Binder swaps at the surface of bacterial IF-3

The binder covers a broad surface of bacterial translation initiation factor IF-3: strands with exposed valines, a lysine-rich helix, and loops that offer both backbone groups and positive side chains. It is an 87-residue minibinder that meets this surface with two helices. All structures and binding effects described here are computed, and none is measured.

Target sequence: MKKPLINQQIRAKEVRIVDESGKQLGIMPTKTALDMAKERNLDLIQVTEKVVPPVCKIGDYGKYLYSLKKKNKKPKAKSGELKSIRLSFNISQNDLQIRAKNAIKFLNNREKVRIDLILRGRQKGLGQVGKEKVRQLIEIIESQGIEIKIERELKKVPRGLSMIISKK

Starting binder: SRAELEMLLYNLLQERAWTWEDMEDEYGDYEEDVAATRADQSLSEEQKEAEIARLKADYYKKLNVLIDVFIELDKQIAATFEALAQQ

Here is the predicted structure of the unmutated complex.
Amino acid sequence: MKKPLINQQIRAKEVRIVDESGKQLGIMPTKTALDMAKERNLDLIQVTEKVVPPVCKIGDYGKYLYSLKKKNKKPKAKSGELKSIRLSFNISQNDLQIRAKNAIKFLNNREKVRIDLILRGRQKGLGQVGKEKVRQLIEIIESQGIEIKIERELKKVPRGLSMIISKK
Amino acid sequence: SRAELEMLLYNLLQERAWTWEDMEDEYGDYEEDVAATRADQSLSEEQKEAEIARLKADYYKKLNVLIDVFIELDKQIAATFEALAQQ
């Protein structure tokens, strides 16, 4: 896991800021944001990598770093728990196979799987192509001998398309 | 229960990471649109500047929505950590 840039490590001249209470403060010079964080005894934490201006949060770096490490610790499987699998619209076949392997692992552990296909910008009008990607994922899962139960049918959501499945 | 809270936390952290990826993807789309506008030989320099300003305003609007999603997830993550500490 790559550590987020903080404080003096932030190279951009301007940043977009969320303060410690969750309020958006808009775009300001990085120096101003650094002074703000310092006065509050907190850190300026860059949460995006390539976004310009970068999005930064004012907060406790240790707590933030801990939450990033916790993201990578899968909890013990428990029957009926919900796991999420994300598909990008342009996902390659190779990556689709990787997502399917993860979904199969969850289903074999008796977990429910939420499949989220992300449609951005111009892609939001391409729901039919998105449905094909989800169908391809399902076909890969079924090819491994898993009988799928549809808990929630594929439907439109703000980020694109979403579906919930489990193993019969 | 503790197991339910741990699963909730895991899912929230995954969704927060996806929200960051969404921000990166929106920036990439914006960059591509700007590059296409700059390469459009049918546009005057004034027309290019106007279109780039429109693209930037649209990108900032989309980014603000994603930042609000991030803020809400971050609040729920904090609350879930608090709930786990009380177990």

Each step makes one or more swaps in the current lead, beginning with the starting binder.

Step 1. Benchmarked against the current lead, the Y10Q and E24K variant ranks lower for predicted binding. In binder helix 1, Y10 lies against target K73, K74 and P75, while E24 hydrogen-bonds to the target backbone at E49, K50 and V51. The variant has no reliable pose. Lysine probably cannot replace glutamate as a hydrogen-bond acceptor, but losing the aromatic ring may also matter.

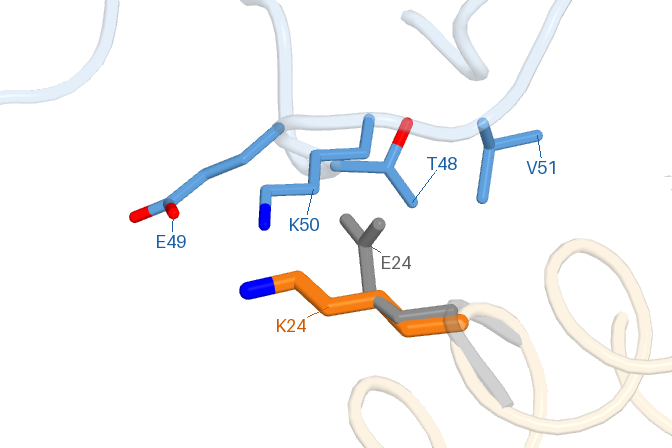
E24K laid onto the earlier pose, with the old side chain gray, the new one orange, and target T48, E49, K50 and V51 blue. Only one of the repeated predictions is pictured each time, with dashes for its possible hydrogen bonds; the text goes by what most predictions agree on, which may be fewer bonds.

Step 2. I67W is likely a large setback. Binder I67, in helix 2, nestles among target R16, Q24 and V55. Tryptophan may be too bulky for that space, although the variant cannot be placed with enough confidence to tell.

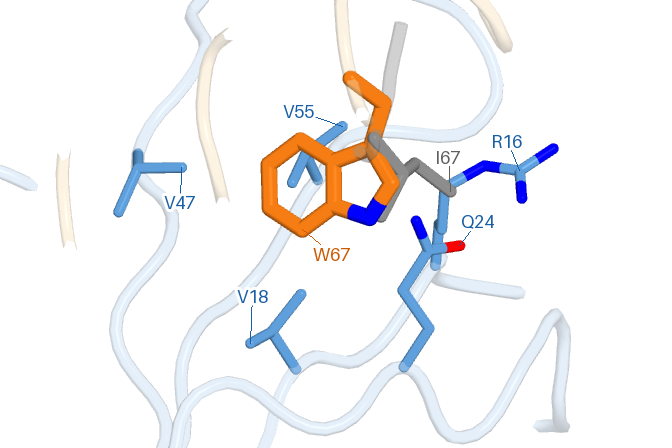
I67W with target R16, V18, Q24, V47 and V55.

Step 3. N64L: a worse binder, by prediction. Binder N64, in helix 2, hydrogen-bonds to target R16 and has a backbone hydrogen bond with target Q24. Leucine plausibly suits these polar neighbors less well, but no dependable pose shows what it does.

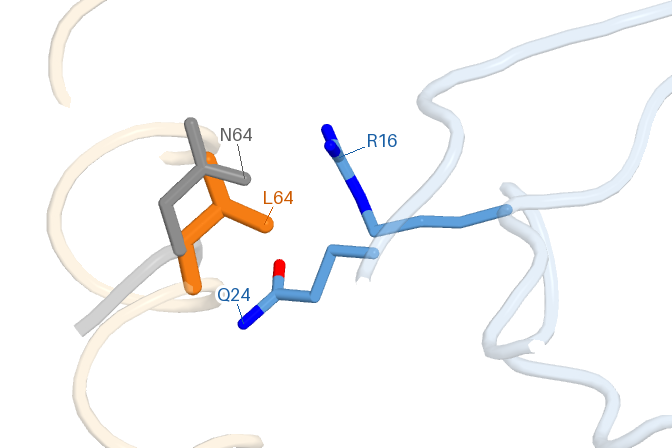
N64L with target R16 and Q24.

Step 4. Compared with the current lead, the G28E and Y60E variant ranks far higher for predicted binding. Binder position 28, in helix 1, goes from no steady contact to a salt bridge with target K50. Position 60, in helix 2, trades packing against target I27 and P53 for a salt bridge with target R16, which loses its hydrogen bond to binder N64. Better charge pairing probably explains the gain, though neither swap is isolated. Both are carried forward.

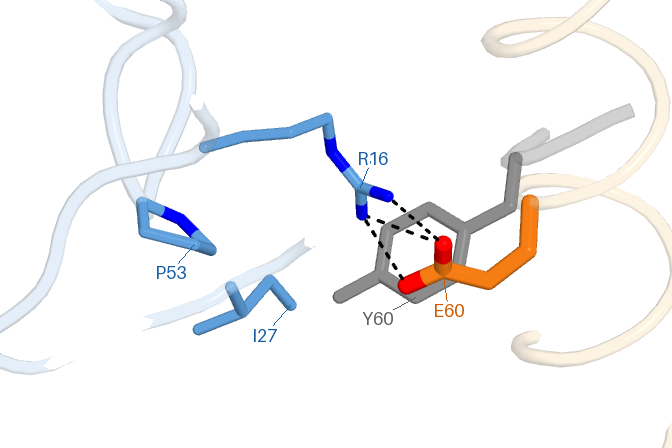
Y60E with target R16, I27 and P53.

Step 5. E24Y is likely a major setback. Binder E24 lies along target T48 to K50 and hydrogen-bonds to the backbone of E49 to V51, whereas tyrosine only rests against K50. Binder M23 also loses target T48, and the E28 salt bridge breaks. The carboxylate appears to anchor this part of the interface.

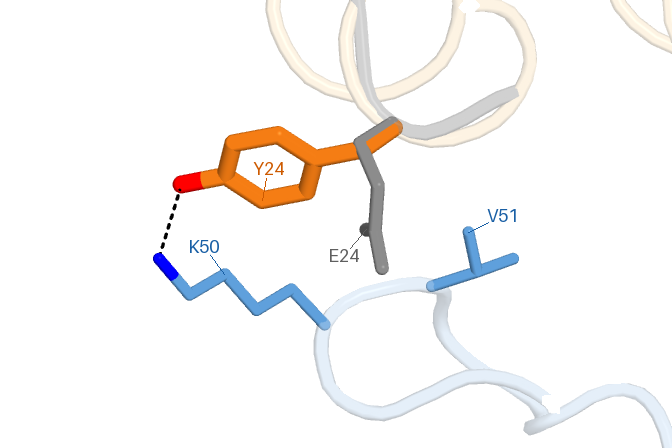
E24Y with target K50 and V51, the old binder laid onto the new pose.

Step 6. E24D: essentially no change in predicted binding. Aspartate keeps glutamate's packing partners and backbone hydrogen bonds, although it sits near the like charge of target E49. The carboxylate therefore seems to matter more than side-chain length. The lead keeps E24.

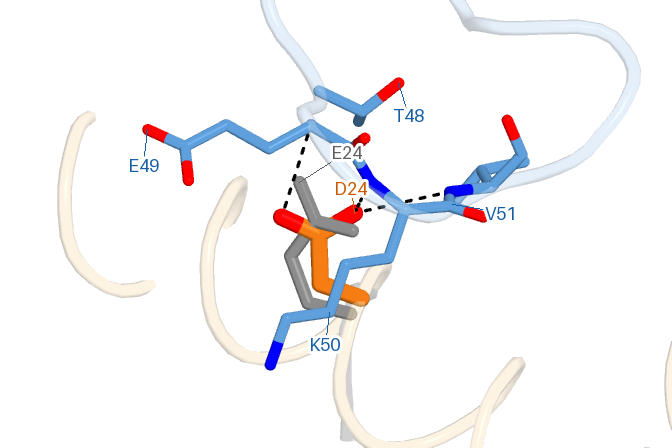
E24D with target T48, E49, K50 and V51, the old binder laid onto the new pose.

Step 7. Set against the current lead, the E21Y and Y27L variant ranks far lower for predicted binding. In binder helix 1, position 21 has no steady contact before or after. Y27 spans target K50, V51 and V52, while leucine reaches only K50. The pose shifts, separating binder W20 from target V47 and Y64, and binder M23 from target T48. Losing the broad ring is the likelier cause, but E21Y cannot be excluded.

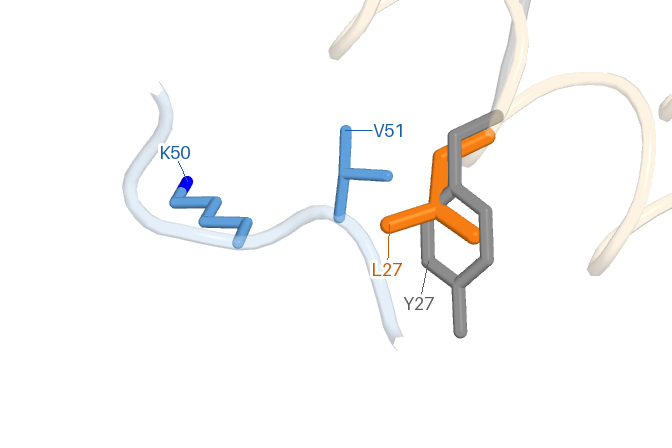
Y27L with target K50 and V51, the old binder laid onto the new pose.

Step 8. W18Q is likely an improvement. In the current lead, binder W18 in helix 1 leans on target R86, whereas glutamine only grazes target R114. That local change does not explain the gain. Removing the bulky ring may let the helix settle, since binder M7 gains contact with target G80, and binder Y10 with target K73 and E81. Q18 joins the lead.

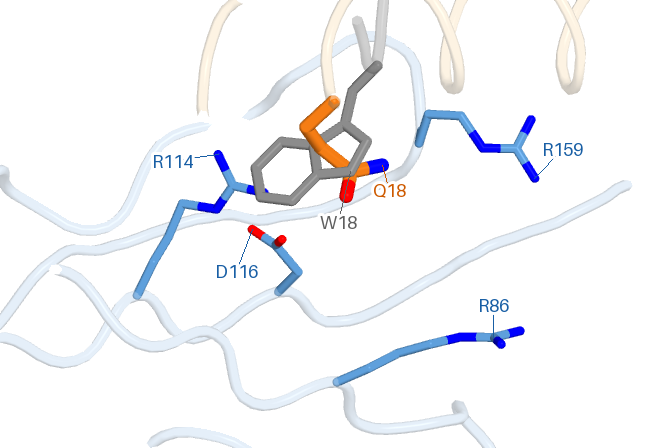
W18Q with target R86, R114, D116 and R159.

Step 9. V65A with D74E: about the same predicted binding. Both positions lie in binder helix 2 and keep their roles, with alanine still touching target P158 and glutamate still pairing with target K57. Binder D22 and D25 gain salt bridges to target R86, while binder R54 approaches the like charge of target R122. Neither swap is kept.

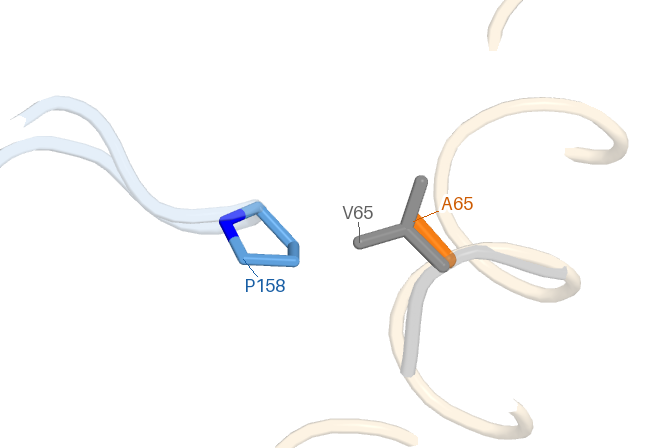
V65A with target P158.

Step 10. Benchmarked against the current lead, D74E alone ranks about equally for predicted binding. Either acid forms the salt bridge with target K57, perhaps because the flexible lysine accommodates both lengths. The lead is unchanged.

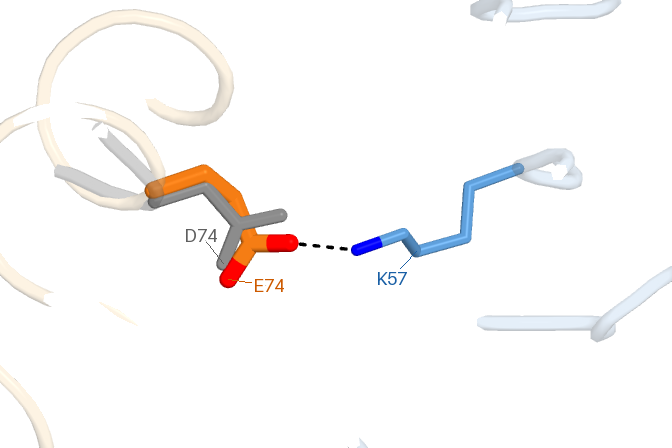
D74E with target K57.

Step 11. L13Q is likely a setback. Binder L13, in helix 1, sits against S67, K70 and K71 of the target helix. Glutamine exchanges that packing for a hydrogen bond to the S67 backbone, and binder Q14 and A17 lose hold of target K71. The long hydrocarbon stems of the lysines probably favor a nonpolar partner.

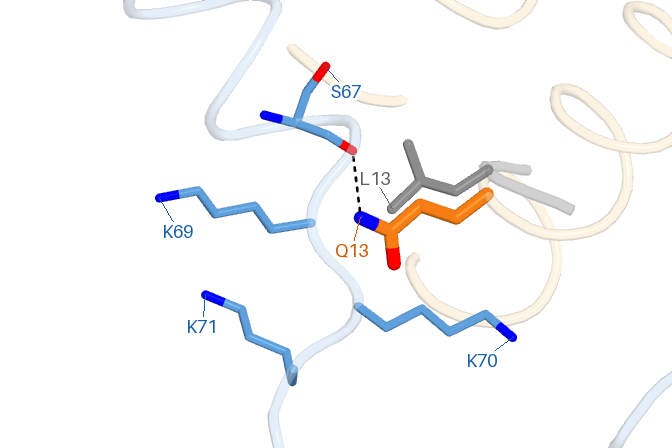
L13Q with target S67, K69, K70 and K71.

Step 12. E26L, E28Q and I67Q together: a far worse binder, as modelled. In the lead, binder E26 and E28 form salt bridges with target R159 and K50, respectively, and binder I67 contacts target R16, Q24 and V55. The swaps remove two negative charges and make a packing residue polar. Any of these could hurt, and the variant gives no trustworthy pose.

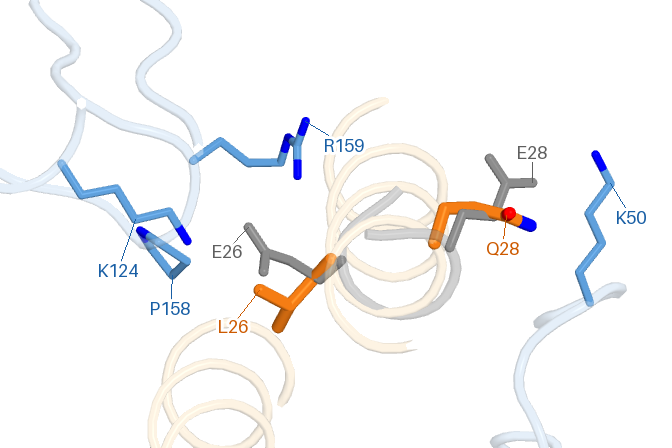
E28Q and E26L laid onto the earlier pose, with target K50, K124, P158 and R159.

Step 13. Relative to the current lead, the N11L variant ranks lower for predicted binding. Binder N11, in helix 1, hydrogen-bonds to the target backbone at G80 and L82 and lies against E81 and L82. Leucine retains only the packing with L82, suggesting that this stretch of backbone needs a polar partner.

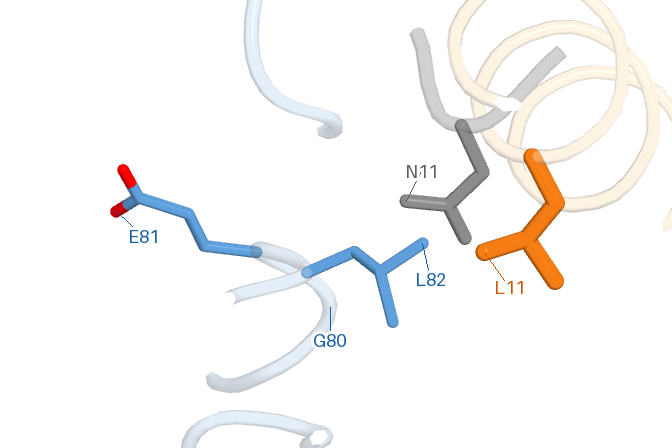
N11L with target G80, E81 and L82.

Step 14. The combination of A17L, D29Y and D74Y is likely a large setback. Binder position 17, in helix 1, leaves target K71 and merely brushes target M1. Binder Y29 still touches target R120 but lacks aspartate's salt bridges to R120 and R159. Binder Y74 replaces the salt bridge to target K57 with packing against K57, Y64 and S67. Aromatic contact may be a poor substitute for charge pairing here, though the added bulk at 17 could also be responsible.

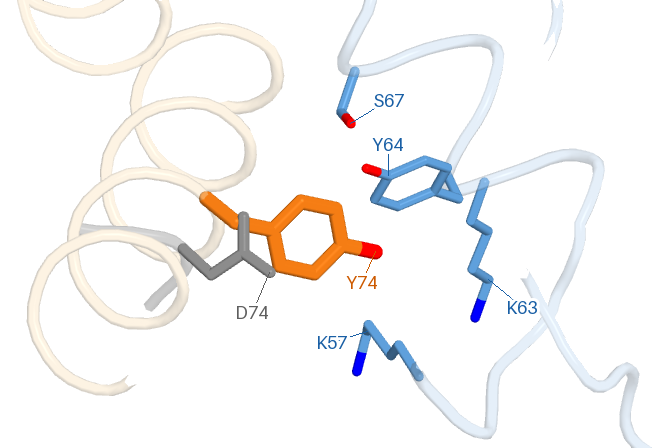
D74Y with target K57, K63, Y64 and S67.

Step 15. W20V, K62D and D74E together: a better binder, by prediction. In binder helix 1, V20 keeps tryptophan's contact with target V47 but gives up Y64 and L68. In helix 2, D62 turns a like-charge encounter with target K124 into a salt bridge and stays against target P158. Binder E74 still pairs with target K57, and that swap is neutral alone. The charge reversal is an appealing explanation, but it is not separated from W20V. All three swaps are carried forward.

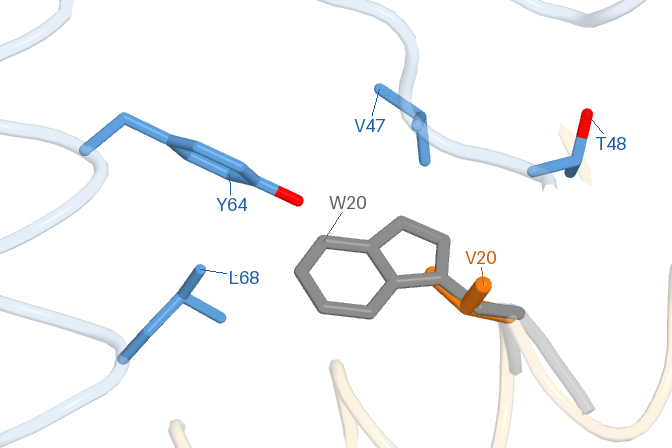
W20V with target V47, T48, Y64 and L68.

Step 16. Compared with the current lead, the R16K and L63Y variant ranks lower for predicted binding. Binder R16, in helix 1, rests on target Y64 and hydrogen-bonds to target S67, while lysine only skims Y64. In helix 2, tyrosine at 63 keeps leucine's contact with target R16 and adds target V51 and V55. Losing the binder's arginine may outweigh the added packing, or the larger ring may itself be unfavorable. Neither swap is kept.

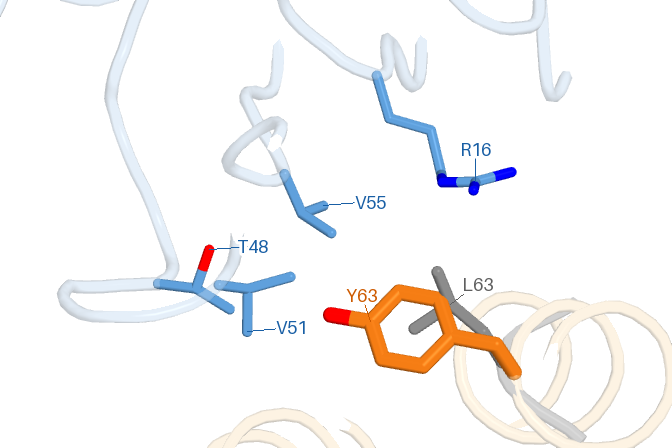
L63Y with target R16, T48, V51 and V55.

The best design overall is the lead from step 15, carrying W18Q, W20V, G28E, Y60E, K62D and D74E. It ranks far above the start for predicted binding, and its interface is modelled with confidence.

Final binder: SRAELEMLLYNLLQERAQTVEDMEDEYEDYEEDVAATRADQSLSEEQKEAEIARLKADYEKDLNVLIDVFIELEKQIAATFEALAQQ

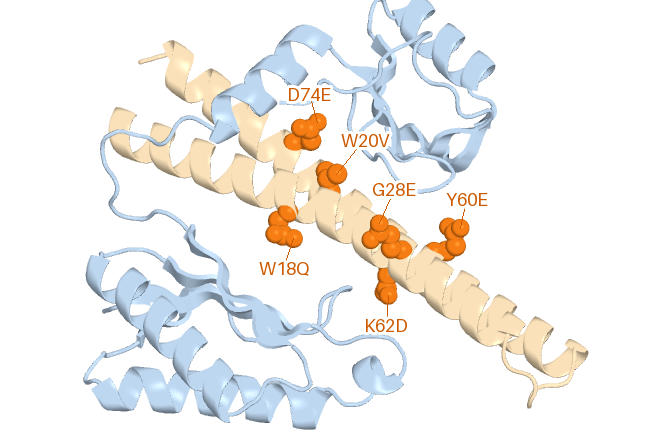
The final complex, with the target pale blue, the binder pale orange, and side chains that differ from the start as orange spheres.

The predictions favor a binder that places acids opposite this target's basic side chains. Binder E28, E60, D62 and E74 pair with target K50, R16, K124 and K57, respectively, while binder E26 and D29 serve the patch around target R120 and R159. Either acid works at 74. Most of this evidence comes from combined swaps, so it supports the pattern more firmly than any single salt bridge.

The clearest individual preferences are a carboxylate of either length at binder position 24 and a hydrogen-bonding side chain such as asparagine at 11, both facing target backbone. Medium-sized aliphatic residues are favored at 13, against the target helix, and at 67, beside target V55. Binder Y27 and R16 look worth keeping on less direct evidence. Glutamine is preferred to tryptophan at 18, and smaller side chains appear tolerable at 20 and 65.

The predictions argue against lysine or tyrosine at binder position 24, leucine in place of N11 or N64, glutamine at 13, and tryptophan at 67. More broadly, every variant that introduces an aromatic ring ranks lower, so matching charges and satisfying the target backbone look more promising than adding bulk.